# Recognizing photoactive yellow protein with a helical minibinder

This site on photoactive yellow protein from Roseococcus posed a mixed chemical problem. Methionines, leucines and a proline offered nonpolar surface, but they lay among lysines and arginines, and much of the site was loop. A 63-residue minibinder had to accommodate grease and charge together.

Target sequence: MELIKFGNDHVDNLVSQDPARLDRLPFGAILVDRTGRVLKYNNMQAGLTGRTSGEVVGKNFFNDVAPCTKGHLFQGRFQQGVAQGSINAMFEYAFDYKMQPSKVRVHMKSTSIDEGIWIFIKRL

Starting binder: MNVEKMSDEEFDRELQKLAGSMGVGMSREEFYEKIFDFLMRYVLRMSDEHEDRFYDLAKRLDQ

Here is the predicted structure of the unmutated complex.
Amino acid sequence: MELIKFGNDHVDNLVSQDPARLDRLPFGAILVDRTGRVLKYNNMQAGLTGRTSGEVVGKNFFNDVAPCTKGHLFQGRFQQGVAQGSINAMFEYAFDYKMQPSKVRVHMKSTSIDEGIWIFIKRL
Amino acid sequence: MNVEKMSDEEFDRELQKLAGSMGVGMSREEFYEKIFDFLMRYVLRMSDEHEDRFYDLAKRLDQ
Repeated sequence: MELIKFGNDHVDNLVSQDPARLDRLPFGAILVDRTGRVLKYNNMQAGLTGRTSGEVVGKNFFNDVAPCTKGHLFQGRFQQGVAQGSINAMFEYAFDYKMQPSKVRVHMKSTSIDEGIWIFIKRL
Repeated sequence: MNVEKMSDEEFDRELQKLAGSMGVGMSREEFYEKIFDFLMRYVLRMSDEHEDRFYDLAKRLDQ
């Protein structure tokens, strides 16, 4: 089993080839479609937020799951990536976990496999 | 809630324990299981520098 470091540009391919890897990543992983609908949500992210995959899959990430990400710095980057057809960006952000902000590093990367956008989250 | 990062001293101790637990003749599967278990146990408490040192060690041990 290969170790996957946050920021690896091949995480999407590795997870596609072996879906069990999704829940063995040492960071949060969320796959959304072009409208922001949650397609996948791994165990690490569930542990960080206290919400299960079953609660969030099918909901809109920006409207329903993580409203703190609405704005030009996070959602705006996502929308630009959808409009351009690709994104591979890394940035820091303050996530609001149950009214307590936590600094995270975000890696937002489009994938051709599912025509979606991965949002990888590492707590800083 | 912010998780407090390990001190350099605590991290050094735990990393040294990991290195010392590696046996001659250990299978690659056993090796990666130990490495992965360490990573998952401490990932939220590692600084960027701790992570760099951890991945460096794992690479060196993975002959």

All structures and effects on binding described here were computed, and none was measured.

Initially, the binder's second helix lay against the target's Met1, Leu3, Pro26, Met44 and Leu48. Its third helix touched target Leu3 and formed salt bridges with target Lys5, Arg105 and Lys122. Each variant changed the best binder so far, the incumbent, and was judged against it.

## Tyr32Phe/Ala58Tyr

The predicted effect of Tyr32Phe/Ala58Tyr on binding was roughly neutral. In the second helix, Phe32 settled against target Met1, which tyrosine had only grazed. In the third, Tyr58 packed on target Leu3 and hydrogen-bonded to its backbone. Binder Phe36 and Val43 lost packing, perhaps offsetting these gains, and the incumbent stayed.

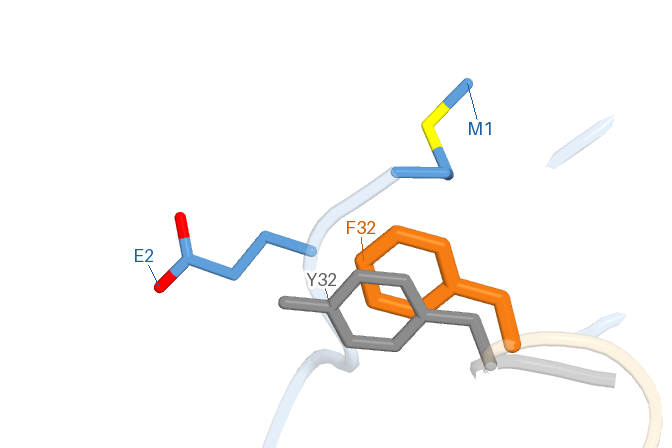
Tyr32Phe is shown near target Met1 and Glu2, with the old side chain gray, the new one orange and target residues blue. The close-ups each come from a single predicted structure, whose polar contacts are dashed; a bond that most other predictions lack is treated as absent in the text.

## Asp52Thr/Tyr55Glu

The Asp52Thr/Tyr55Glu variant lost much of its predicted affinity, and no reliable binding pose emerged. Asp52 had paired with target Lys5, while Tyr55 had covered target Leu3 and Lys5. Removing either the charge pairing or the ring could have been responsible.

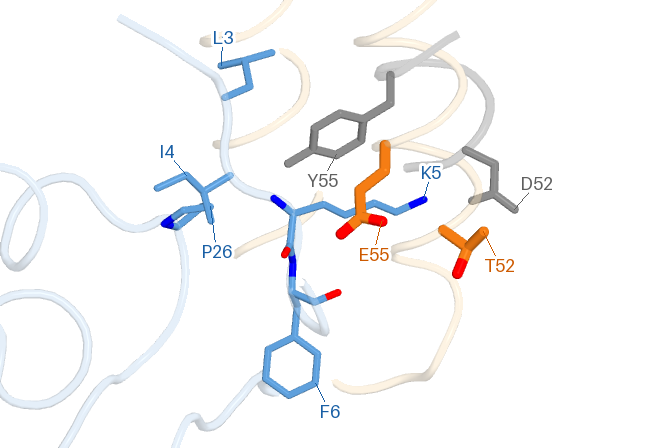
Asp52Thr/Tyr55Glu is overlaid on the incumbent's pose near target Leu3, Ile4 and Lys5.

## Ile35Leu/Arg53Leu

Ile35Leu/Arg53Leu yielded a binder expected to grip far less firmly, with no dependable placement on the target. Ile35 had rested on target Leu3, and Arg53, in the third helix, had made no persistent target contact. The contacts did not explain so large a loss.

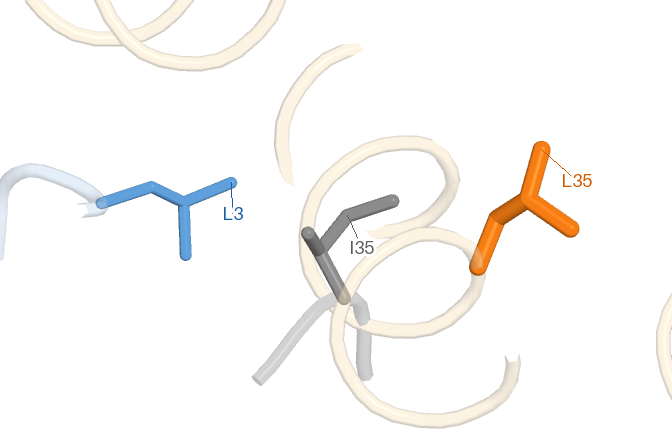
Ile35Leu is overlaid on the incumbent's pose beside target Leu3.

## Tyr55Phe

Under Tyr55Phe, predicted affinity moved upward. The ring kept its hold on target Leu3 and Lys5 and added Ile4. Binder Tyr32 reached target Glu2, although Phe36 left target Met1 and Val43 left target Pro26. Shedding the hydroxyl probably suited these nonpolar neighbors, since burying a polar group costs hydration. This variant became the incumbent.

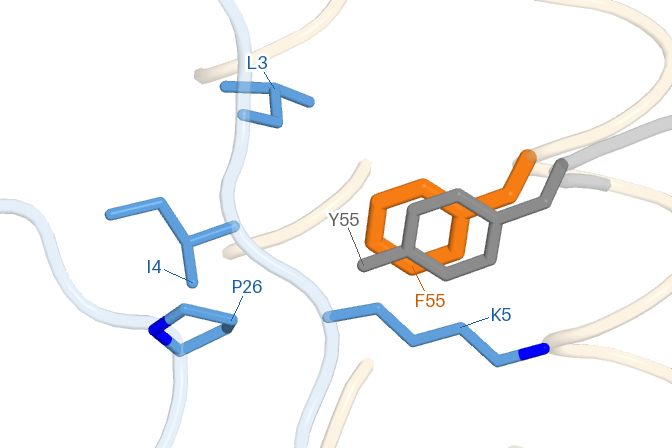
Tyr55Phe is shown with target Leu3, Ile4, Lys5 and Pro26.

## Val3Leu/Phe36Gln

Val3Leu/Phe36Gln was predicted to leave the binder far better able to bind. In the binder's opening loop, Val3 had merely brushed the target's tail, whereas leucine packed on target Arg123 and made a backbone hydrogen bond to it. Phe36 had lain against target Leu3 and Arg24; glutamine stayed on Arg24 and hydrogen-bonded to its backbone.

Binder Met40 traded target Met44 for Arg24 and Leu25, and Val43 regained target Pro26, while Tyr32 and Phe54 lost packing. Hydrogen bonds are directional and may have fixed the binder's alignment, but neither change could be credited alone. Both were carried forward.

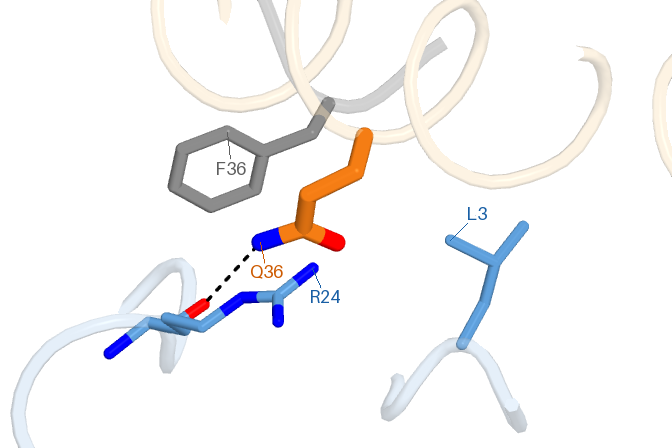
Phe36Gln is shown beside target Leu3 and Arg24.

## Glu33Arg/Leu44Phe

The computed effect of Glu33Arg/Leu44Phe was a large reduction in binding. Glu33, in the second helix, had touched target Met1 and formed a salt bridge with target Arg24. Arginine held neither, plausibly because like charges repel. Phe44 still met target Met44 and Leu48, as leucine had.

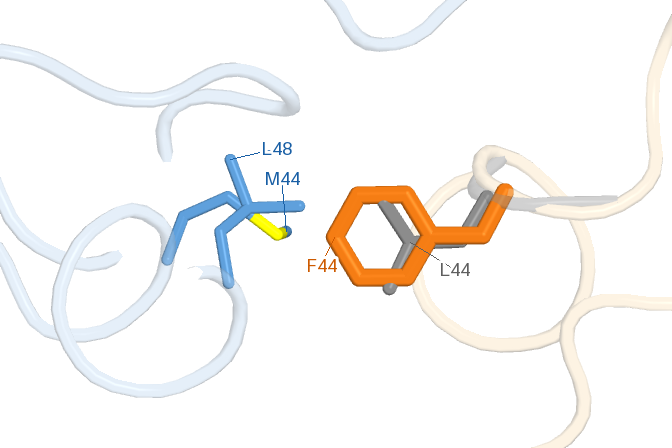
Leu44Phe is shown against target Met44 and Leu48.

## Glu33Trp/Ile35Leu

The Glu33Trp/Ile35Leu variant gained predicted affinity and became the incumbent. Trp33 gave up the salt bridge but packed on target Met1 and Arg24, a pairing that suits a broad aromatic face. Leu35 kept isoleucine's contact with target Leu3, and binder Glu29 and Tyr32 gained packing on the target's N-terminus. Leucine was thus acceptable here, suggesting that its earlier setback arose from Arg53Leu or the different background.

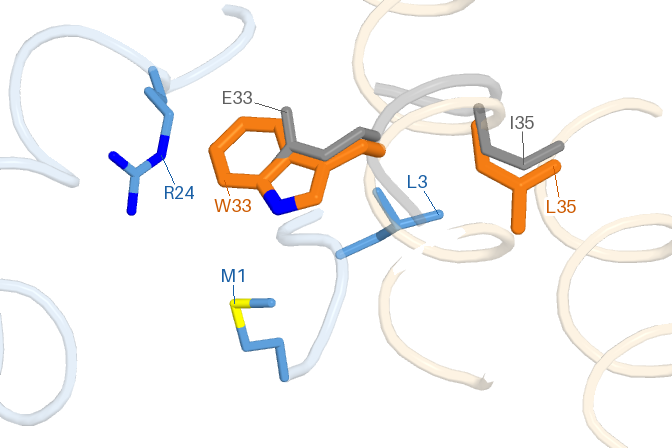
Glu33Trp/Ile35Leu is shown with target Met1, Leu3 and Arg24.

## Leu39Tyr

Leu39Tyr yielded a binder modelled to hold the target much less firmly, without a credible pose. Leu39 had sat against target Pro26 from the second helix. A longer, rigid ring with a polar tip probably did not fit there.

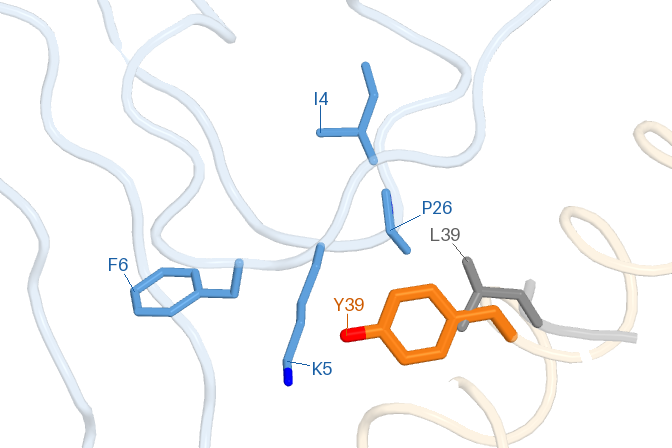
Leu39Tyr is shown near target Ile4, Lys5, Phe6 and Pro26.

## Asp48Glu/Glu51Trp

Under Asp48Glu/Glu51Trp, predicted affinity fell steeply and the pose became uncertain. In the third helix, Asp48 had paired with target Arg105 and Lys122, and Glu51 with Lys122. Lengthening one acid and replacing the other with a bulky ring may have disrupted this charged cluster.

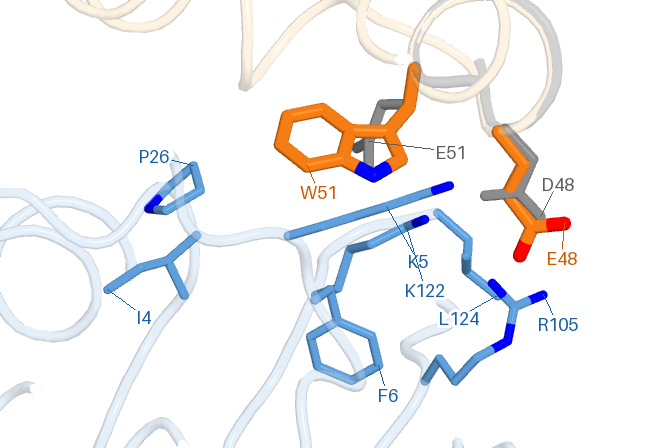
Asp48Glu/Glu51Trp is overlaid on the incumbent's pose near target Arg105, Lys122 and Leu124.

## Tyr32Lys/Leu35Pro

Tyr32Lys/Leu35Pro was expected to leave the binder much less able to bind. Tyr32 had spanned target Met1, Glu2 and Leu3, whereas lysine found no steady partner. Pro35 touched target Met1 instead of Leu3. Proline lacks a backbone NH and may also have distorted the helix.

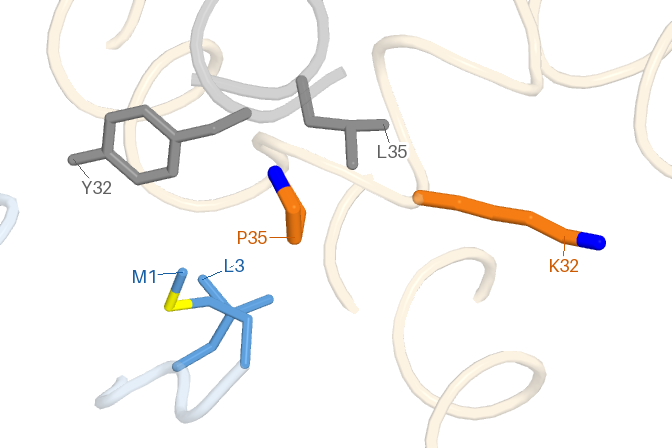
Tyr32Lys/Leu35Pro is shown near target Met1 and Leu3, with the old binder laid onto the new pose.

## Met1Tyr/Phe54Met

The modelled effect of Met1Tyr/Phe54Met was a severe reduction in binding. The binder's first residue, formerly skimming target Gly47 and Leu48, moved to target Gln100. Met54 retained phenylalanine's contact with target Leu3. The binder's own Leu3 lost its hydrogen bond to target Arg123, suggesting that the opening loop had been displaced.

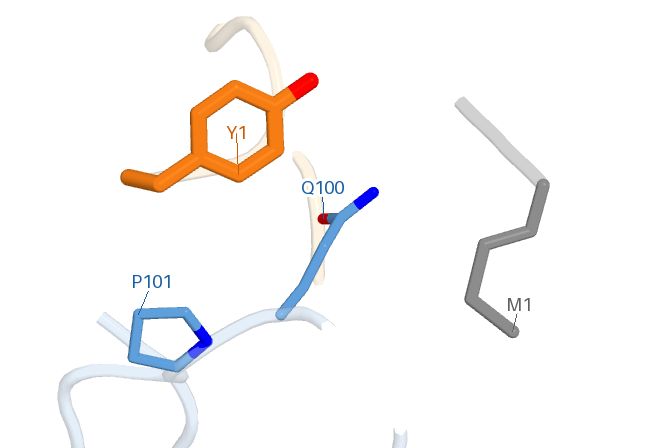
Met1Tyr is shown near target Gln100 and Pro101, with the old binder laid onto the new pose.

## Leu44Trp/Asp48Tyr

The Leu44Trp/Asp48Tyr variant suffered a large predicted loss of affinity. Trp44 kept leucine's contacts, added packing on target Phe27, Gly28, Lys122 and Arg123, and hydrogen-bonded to the backbone of target Met44. Tyr48, however, lost the salt bridges and scarcely reached target Lys122. The broader contact apparently failed to compensate, or itself crowded the interface.

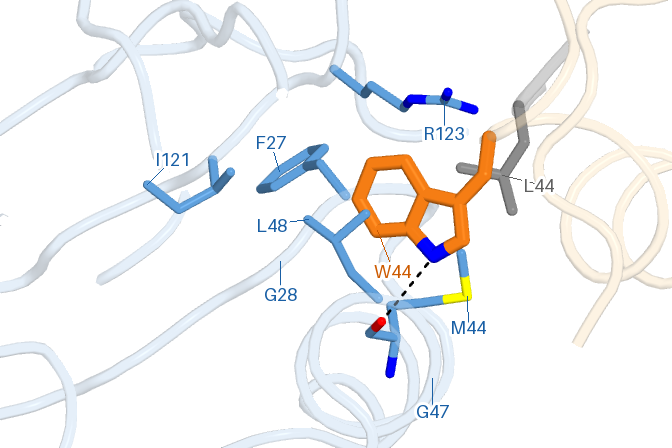
Leu44Trp is shown among target Phe27, Gly28, Met44, Leu48 and Arg123.

## Trp33Met/Asp48Asn

Trp33Met/Asp48Asn yielded a binder with a much looser computed grip. Met33 held neither target Met1 nor Arg24. Asn48 hydrogen-bonded to target Lys122 but, being neutral, could not preserve the salt bridges to it and Arg105. Either loss could have mattered.

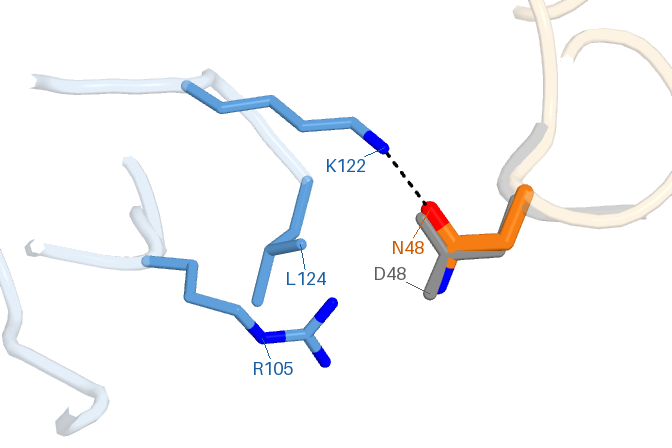
Asp48Asn is shown with target Arg105, Lys122 and Leu124.

## Leu39Ile/Met40Trp

Under Leu39Ile/Met40Trp, expected affinity dropped sharply. Ile39 stayed on target Pro26. Met40 had lain along target Arg24, Leu25 and Pro26, whereas tryptophan hydrogen-bonded to the Arg24 backbone and packed on target Met44. The binder's opening loop also lost its hydrogen bond to target Arg123. Flexible methionine may have followed this surface better than a rigid ring.

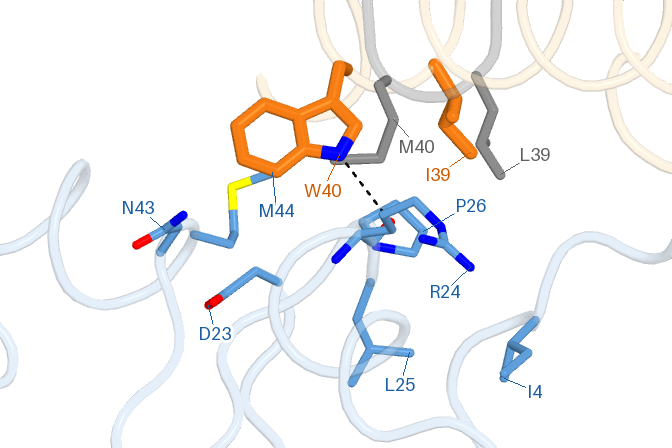
Leu39Ile/Met40Trp is shown near target Arg24, Leu25, Pro26 and Met44.

## Glu51Tyr/Phe55Leu

Glu51Tyr/Phe55Leu left the binder far less able to bind in the prediction, with no trustworthy pose. It removed both the acid that had paired with target Lys122 and the ring that had covered target Leu3, Ile4 and Lys5, so their contributions could not be separated.

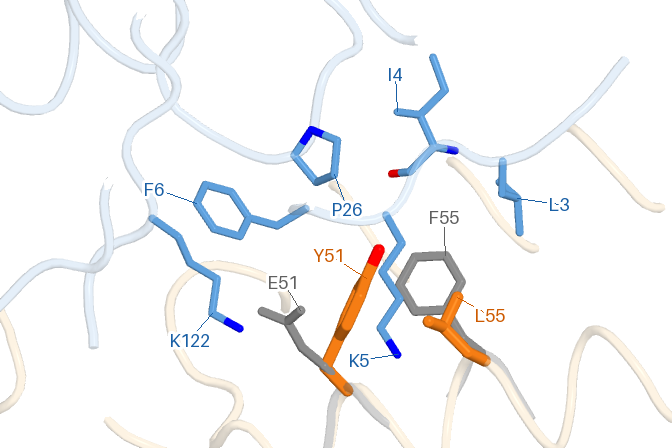
Glu51Tyr/Phe55Leu is overlaid on the incumbent's pose near target Leu3, Ile4, Lys5 and Lys122.

## Leu35Ile/Asp48Val

The predicted effect of Leu35Ile/Asp48Val was a large reduction in binding. Ile35 still touched target Leu3, but Val48 abandoned target Arg105 and Lys122 and only grazed Leu124. Every variant lacking Asp48 had fared badly, which implicated that residue, although each carried a second change.

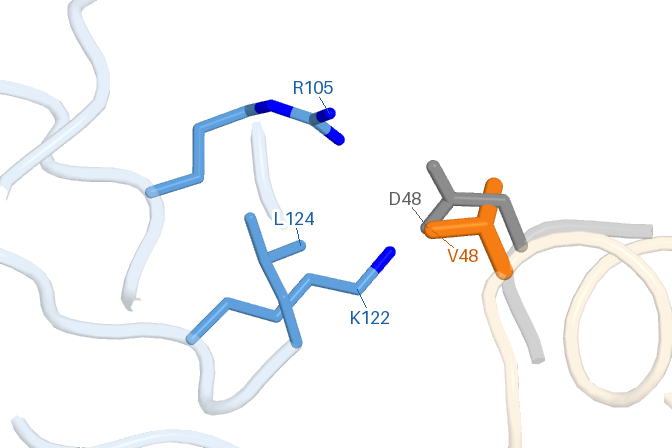
Asp48Val is shown with target Arg105, Lys122 and Leu124.

## Phe55Val

The Phe55Val variant lost much of its computed affinity and had no convincing pose. Valine was presumably too short to span target Leu3, Ile4 and Lys5 as the ring had. Nonpolar character alone seemed insufficient here.

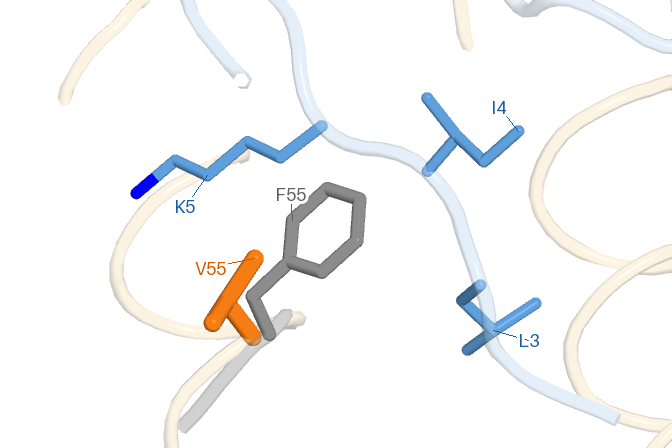
Phe55Val is overlaid on the incumbent's pose beside target Leu3, Ile4 and Lys5.

## What the target asks of a binder

The best design combined Val3Leu/Glu33Trp/Ile35Leu/Phe36Gln/Tyr55Phe. It had a confidently modelled interface and was predicted to bind far better than the starting binder.

Final binder: MNLEKMSDEEFDRELQKLAGSMGVGMSREEFYWKLQDFLMRYVLRMSDEHEDRFFDLAKRLDQ

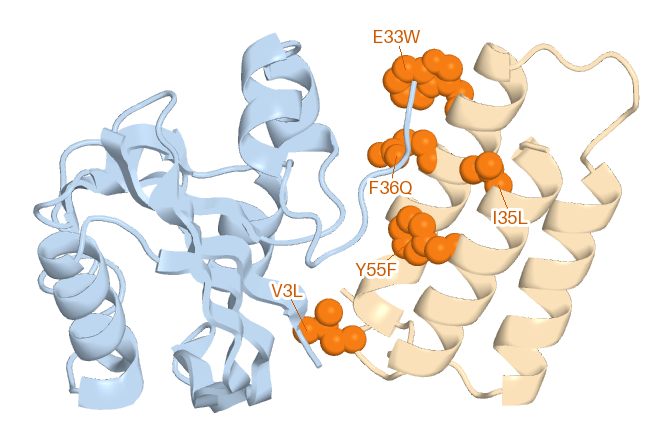
The final complex is shown with the target pale blue, the binder pale orange and side chains that differ from the start as orange spheres.

The predictions favored covering the target's N-terminus with aromatic rings at binder positions 32, 33, 54 and 55, supported by Leu35. Phenylalanine at 55 had the clearest evidence, outperforming tyrosine and valine in single changes. Binder Leu39, Met40, Val43 and Leu44 supplied moderately sized nonpolar groups around target Pro26, Met44 and Leu48.

The favored polar arrangement placed binder Asp48 and Glu51 against the target's Arg105 and Lys122 cluster, and Asp52 against target Lys5. Binder Gln36 and Leu3, introduced together, hydrogen-bonded to target Arg24 and Arg123, respectively.

The predictions argued against tyrosine at binder position 39 and valine at 55. Less directly, from paired changes, they discouraged replacing the interface acids of the third helix, placing positive charge at 32 or 33, putting proline at 35, and adding large rings at 1, 40 or 44.